Fv variants against a bacterial DUF302 domain-containing protein

The target is a DUF302 domain-containing protein from bacteria, possibly one domain of a longer chain. Its site is a largely acidic patch of helices and loops.

Target sequence: MELGIGTTLTADFDDAVARTRAALQEQGFGVLTEIDLQTTLKEKIGADLDRYLILGACNPGLANRAVGADPQIGLLLPCNVVVRSEGSSAVVVEAMNPQLMVEVTGNPELAAVAEEAAGLLRAAVGSLTS

Starting antibody Fv: VH: QVQLQESGPGLVKPSETLSLTCTVSGFSSSIDLWHWVRQAPGKGLEWLGVISAEGKTFYNTPFTSRLTISVDTSKNQFSLKLSSVTAADTAVYYCARSKGTYLLHWGQGTLVTVSS VL: EIVLTQSPDFQSVTPKEKVTITCRASQSVSDGLHWYQQKPDQSPKLLIKHASELLSGIPSRFSGSGSGTDFTLTINSLEAEDAATYYCQQGYSKLYTFGQGTKLEIK

Predicted starting complex, target first:
Amino acid sequence: MELGIGTTLTADFDDAVARTRAALQEQGFGVLTEIDLQTTLKEKIGADLDRYLILGACNPGLANRAVGADPQIGLLLPCNVVVRSEGSSAVVVEAMNPQLMVEVTGNPELAAVAEEAAGLLRAAVGSLTS
Amino acid sequence: QVQLQESGPGLVKPSETLSLTCTVSGFSSSIDLWHWVRQAPGKGLEWLGVISAEGKTFYNTPFTSRLTISVDTSKNQFSLKLSSVTAADTAVYYCARSKGTYLLHWGQGTLVTVSS
Amino acid sequence: EIVLTQSPDFQSVTPKEKVTITCRASQSVSDGLHWYQQKPDQSPKLLIKHASELLSGIPSRFSGSGSGTDFTLTINSLEAEDAATYYCQQGYSKLYTFGQGTKLEIK
């Protein structure tokens, strides 16, 4: 199974981030957390990472259904969306594949929520290249 | 190609336990789910329940007290036990494999008749 | 429990005609509605997943539409081999349910 649902953009990094936030919002995902990994690792250990941003995206209705089906599922929430540079002009946008919830837990009660979340994230990511 | 095949007794006496086995070609995908569905003669499809390769189950509400679904990955099998059967449990029983929420691959079905 | 109600229960149709079968869910299932064909003495066969996605190998005369509570299966130019019983199914909730079925016969 693929770890993520993603695409590669030829775009300015900040523009790709803005478009990603908007695409997620159109599908009902708000960004609850944000980690600027490049800046954090540079400050903490002096690492030289290309731009790397982790967005914690959440669709509240889906999250509520997932927790209701399996209280332990919060270990896999929110759905992380990574925006990272790859070379001089490529920006990779990749959402965590929600089907990992079923794979990791083996809980069939999560199948429907995972499938809907994956469909919405594929729509969000797919809109970035159209 | 995924294959599923039901096996077990075609005749079960009332009040006894109906027991069926589905032999599958493999449990290679960790997100596949394994279902039992039945169809009484001349009637529609009735979903019974589901099991994962890890052995976690969920059963349709009317069957929670009588139904047990189990899996044995070393034998490439999952099974159905339905206790305290009556004539109303006479049906063709299908095993099926889902991807996501749709039942993609089905066994050929086996008729089980509940009669004294 | 999400109840799926199909309409009609039975329809006698002429070849080459357009056939429409509906499925109404008692509450929203988003696009989590799937269609199956079952011919006499055979297992059900998945035709359409996620309301409108036609499976590989299924003739293009079959199509599906809808979202939420109201869904439609369409056969645009009916052929004799399409005589069968058709079922909708939802897996949006953890309790999977099927519609009661729609039987199509050829006049």

All structures and binding outcomes here come from computation, and none has been measured. Numbering is sequential along each chain. Binder residues carry VH or VL, and all others belong to the target. Each mutant is compared with its parent, the best design up to that point.

The core of the site runs from a helix bearing V102 and E103, through a short loop at G106 and N107, into a helix bearing P108, E109, A112, E115 and E116. M1, R65 and D70 also contribute.

1. VL Y92S replaces a CDR-L3 tyrosine that rests against R65 and hydrogen-bonds to R65 and E116. The replacement is predicted to be severely damaging, and the parent stays. No reliable binding pose emerges, so the new contacts are unknown, but serine is probably too short to reach the tyrosine's partners.

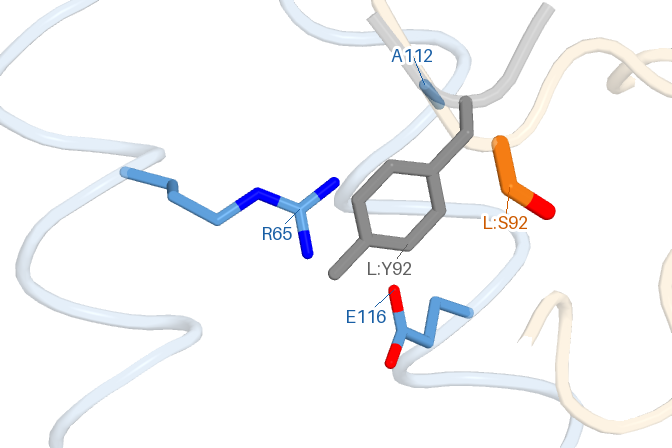
VL Y92S near R65, A112 and E116, with the old side chain gray, the new one orange and target residues blue. Only one of the repeated predictions is pictured each time, with dashes for its possible hydrogen bonds; a bond that most other predictions lack is treated as absent in the text.

2. VH V50R/E54H changes two CDR-H2 residues, the valine lying against P108 and the glutamate against G106. Predicted affinity falls sharply, and the mutant is dropped. The Fv cannot be placed with confidence. A long, charged arginine may fit poorly beside the proline ring, though its effect cannot be separated from the histidine's.

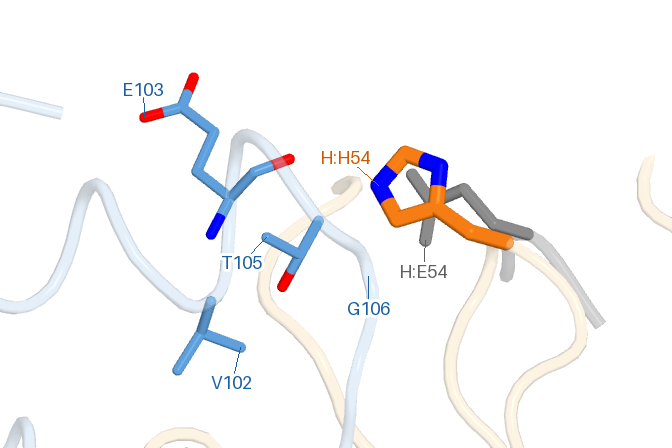
VH E54H, overlaid on the parent's pose, near V102, E103, T105 and G106.

3. VH K56N/T101K alters CDR-H2 and CDR-H3. The original lysine lies along T105, G106 and N107 and hydrogen-bonds to the T105 backbone, while the threonine touches A112 and hydrogen-bonds to E115 through both backbone and side chain. The mutant underperforms in silico and is set aside. Its pose is uncertain, and either the shorter reach at VH 56 or the missing hydroxyl at VH 101 could be responsible.

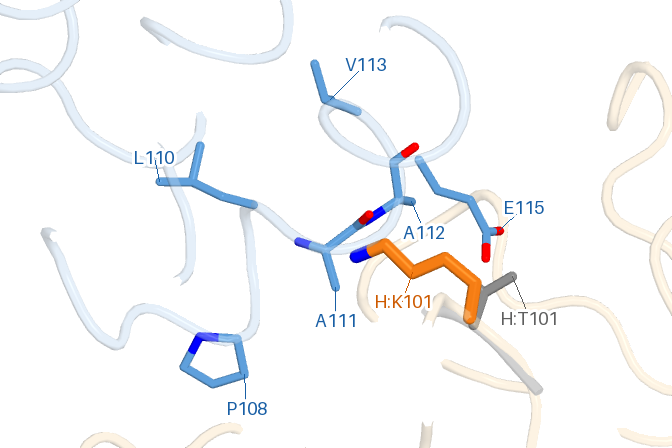
VH T101K, overlaid on the parent's pose, near P108, A111, A112 and E115.

4. VH S30G/VL G32L replaces a CDR-H1 serine that hydrogen-bonds to E103 and a CDR-L1 glycine with no consistent contact. The modelled interface improves, and this mutant becomes the parent. VL L32 lies against A112, E115 and E116, and VH T101 gains A111. VH G30 only grazes M1 and E103, and VL Y92 loses its hydrogen bonds to R65. Leucine filling space along the helix is the likelier source of the gain, although neither replacement is tested alone.

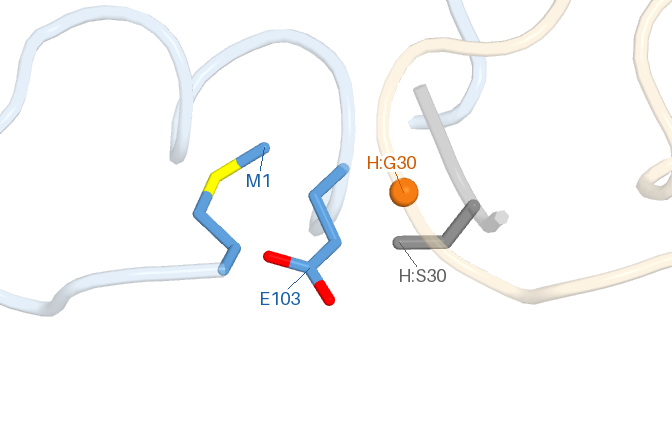
VH S30G near M1 and E103.

5. VH E54K reverses the charge of the CDR-H2 residue that sits against G106. Predicted affinity rises, and the lysine is carried forward. It keeps the G106 contact and hydrogen-bonds to the V104 backbone. Carbonyls exposed at the end of a helix, with acidic E103 nearby, plausibly suit a positive donor better than a carboxylate.

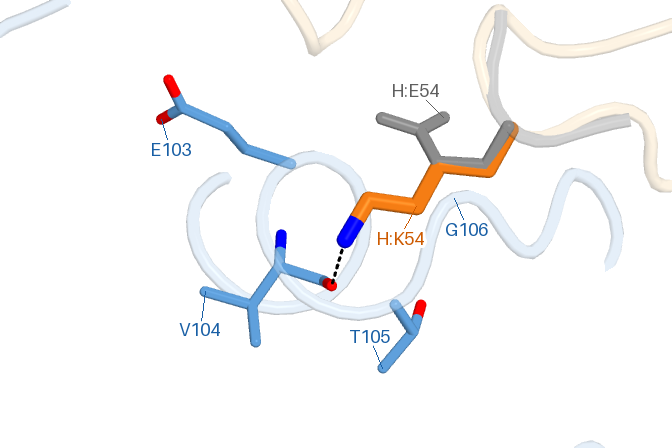
VH E54K beside E103, V104, T105 and G106.

6. VH K56R/F58V changes a CDR-H2 lysine that now touches N107 and P108, and a phenylalanine that covers P108 and E109. The pair is predicted to strengthen binding and joins the parent. VH R56 forms a salt bridge with D70, hydrogen-bonds to the T105 backbone and lies along G106 and N107, while VH V58 retains P108. The arginine's polar contacts offer the simplest explanation, but the smaller valine may also help.

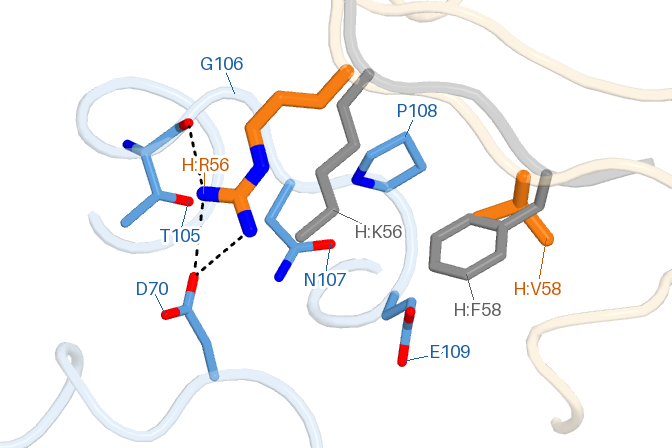
VH K56R/F58V with D70 and the stretch from T105 to E109.

7. VH I31S puts a small polar residue in place of the CDR-H1 isoleucine that contacts M1 and E103. It is predicted to be tolerated, with no clear gain, so the parent is retained. Serine sits against V102 and E103, suggesting that this position does not need a large hydrophobic group.

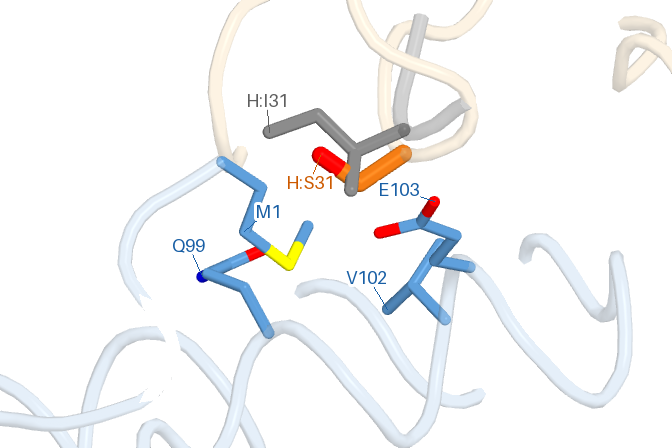
VH I31S near M1, Q99, V102 and E103.

8. VH T101Y replaces the threonine that nestles against A111, A112 and E115 and hydrogen-bonds to the glutamate. The modelled interface deteriorates greatly, and threonine stays. Tyrosine touches only E115, without hydrogen bonds, and VL H50 in CDR-L2 loses its own bond to that residue. The ring seems too bulky for this close approach to the helix.

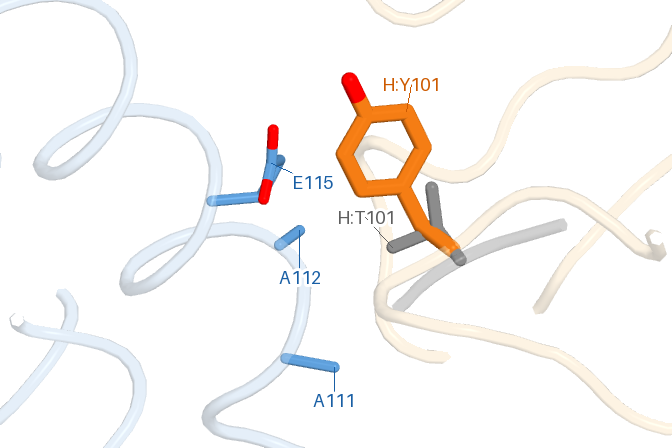
VH T101Y facing A111, A112 and E115.

9. VH G30Y/R56S replaces the glycine that skims V102 and E103 and the arginine that links D70 with the T105 backbone. The pair is predicted to weaken binding and is not kept. Tyrosine reaches E103 and serine hydrogen-bonds to the G106 backbone, but these contacts probably fail to make up for the lost salt bridge and loop packing.

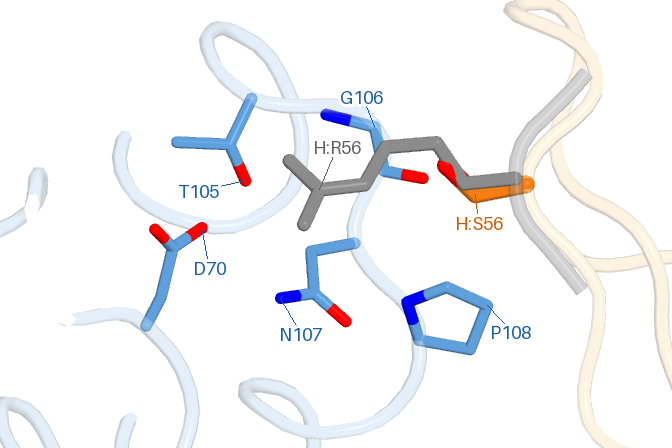
VH R56S with D70 and the stretch from T105 to P108.

10. VH V58L lengthens the CDR-H2 side chain resting on P108. Predicted affinity is essentially unchanged, and the parent keeps valine. Leucine touches E109 as well as P108, so either aliphatic residue appears adequate to cover the proline.

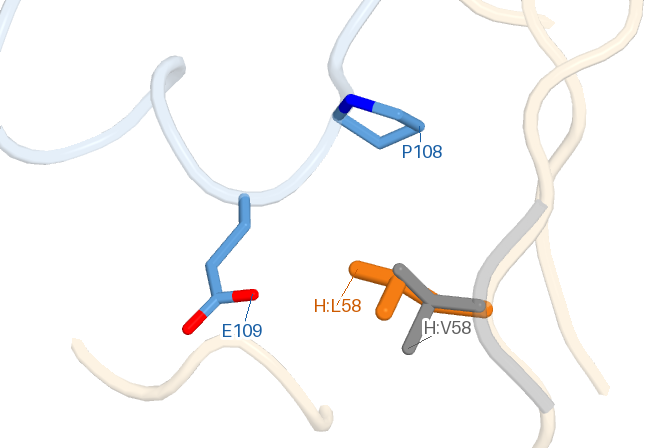
VH V58L beside P108 and E109.

11. VH T101S/VL S30H trims the threonine at A111, A112 and E115, and replaces a CDR-L1 serine that scarcely reaches E116. The mutant performs about like its parent in silico and is not adopted. VH S101 keeps the hydrogen bonds to E115 but loses the packing, while VL H30 hydrogen-bonds to E116. The hydroxyl may matter more than threonine's methyl group, unless the histidine is masking a loss.

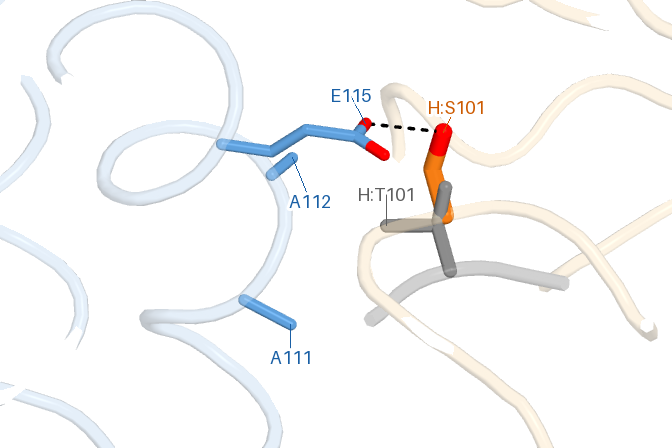
VH T101S facing A111, A112 and E115.

12. VL Y92R replaces the tyrosine that now lies against R65 and E116. The change is predicted to be neutral, and tyrosine remains. Arginine keeps contact with R65 and forms a salt bridge with E116, an attraction perhaps cancelled by the nearby positive charge of R65. Set beside the serine mutant, this suggests that reach matters more here than aromaticity.

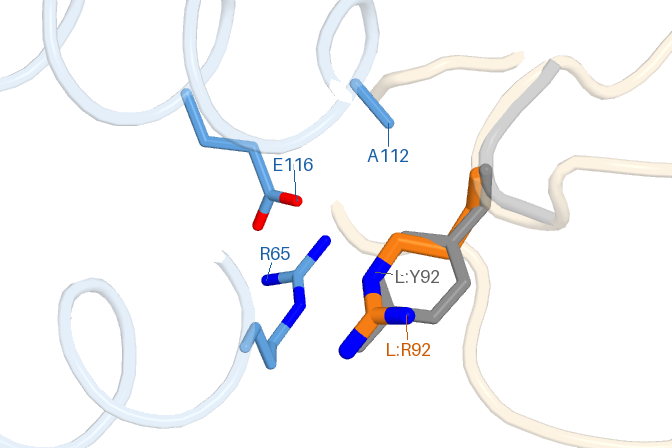
VL Y92R near R65, A112 and E116.

13. VL L32M/K94E changes the leucine on A112, E115 and E116 and the CDR-L3 lysine that forms a salt bridge with E109. Predicted affinity falls, and the parent stands. Methionine touches the same residues as leucine, whereas VL E94 brings a negative charge close to E109. The charge reversal is the likelier cause, though VH T101 and VL Y92 also lose some packing.

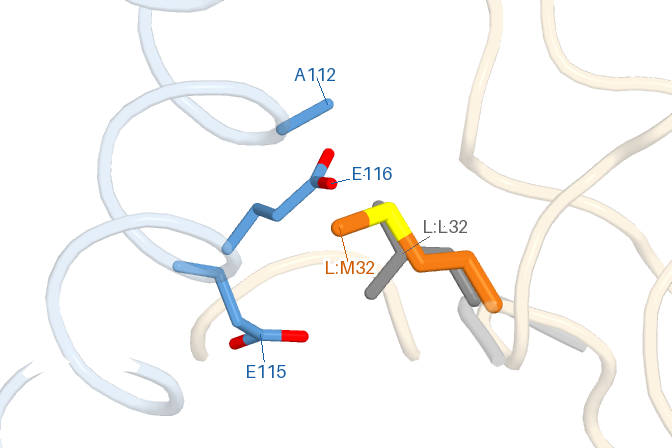
VL L32M against A112, E115 and E116.

14. VH V58F/VL L32N replaces the valine on P108 and the leucine on A112, E115 and E116. The combination is predicted to be damaging and is discarded. Phenylalanine only brushes E109, and asparagine makes marginal contact with A112 and E115. Nonpolar packing on the helix thins at both positions, so each may contribute.

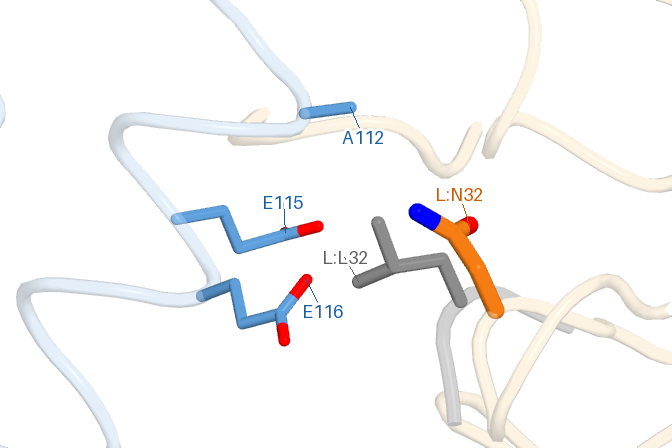
VL L32N near A112, E115 and E116.

15. VH G30H/V50L enlarges the glycine near V102 and E103 and the valine on P108. The mutant underperforms by a wide margin in silico and is dropped. Histidine contacts E103 and leucine still meets P108, so their own contacts do not explain the result. However, VH S52 loses its packing against G106 and VH R56 its bond to T105, hinting that added bulk displaces CDR-H2.

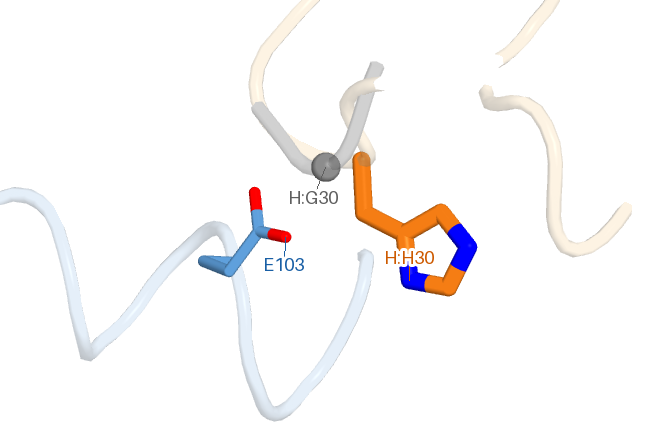
VH G30H beside E103.

16. VH S52Q/R56T replaces the CDR-H2 serine that hydrogen-bonds to the G106 backbone and the arginine that engages D70 and T105. The pair is predicted to weaken binding greatly, leaving the parent in place. Glutamine touches G106 and P108 without a hydrogen bond. Threonine bonds to the G106 backbone but leaves D70 unpaired, and VH K54 shifts to the E103 and V104 backbone. The lost salt bridge and crowding at the loop may both play a part.

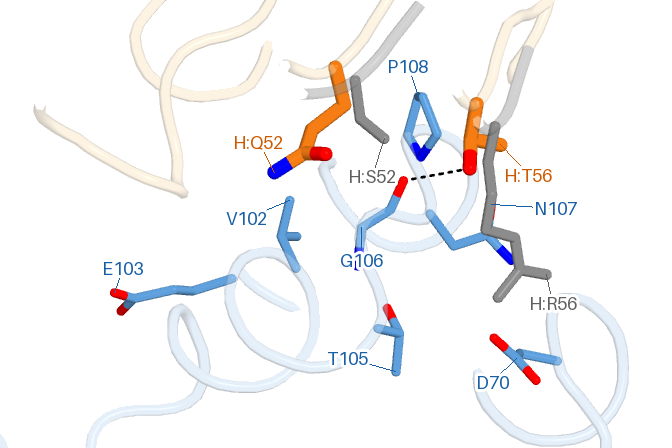
VH S52Q/R56T with D70, E103 and the stretch from T105 to P108.

The best design in the series is mutant 6, which carries VH S30G/E54K/K56R/F58V and VL G32L. It far outperforms the starting Fv in silico, and its interface is predicted with confidence.

Final sequence: VH: QVQLQESGPGLVKPSETLSLTCTVSGFSSGIDLWHWVRQAPGKGLEWLGVISAKGRTVYNTPFTSRLTISVDTSKNQFSLKLSSVTAADTAVYYCARSKGTYLLHWGQGTLVTVSS VL: EIVLTQSPDFQSVTPKEKVTITCRASQSVSDLLHWYQQKPDQSPKLLIKHASELLSGIPSRFSGSGSGTDFTLTINSLEAEDAATYYCQQGYSKLYTFGQGTKLEIK

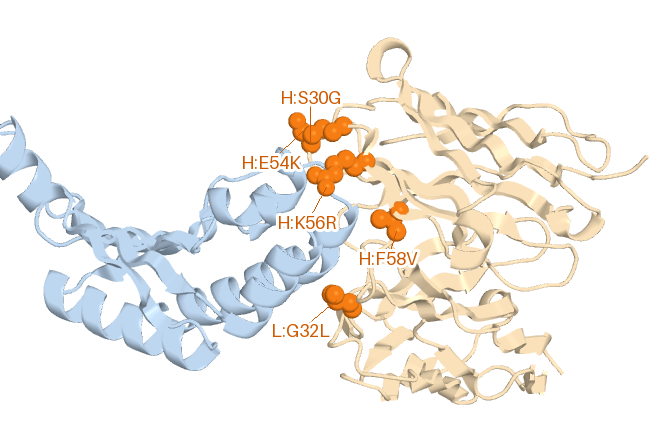
The final complex, with the target pale blue, the binder pale orange and side chains that differ from the start as orange spheres.

Around the target's G106 loop, the predictions favor hydrogen-bond donors and positive charge: a small serine at VH 52, lysine at VH 54 near the end of the helix, and arginine at VH 56 reaching D70. P108 is covered by the aliphatic side chains of VH L33, VH V50 and VH V58, with leucine also accepted at VH 58.

Along the following helix, they favor lysine at VL 94 opposite E109, a nonpolar residue such as leucine at VL 32 over A112, and a small hydroxyl residue at VH 101 that shares E115 with VL H50. VL 92 appears to need the reach of tyrosine or arginine to span R65 and E116, while VH 31 accepts either isoleucine or serine.

The clearest things to avoid are a bulky ring at VH 101 and a residue as short as serine at VL 92. Less certainly, because the evidence comes from paired replacements, the predictions also disfavor larger residues at VH 30, VH 50 or VH 52, short ones at VH 56, a polar one at VL 32 and an acid facing E109.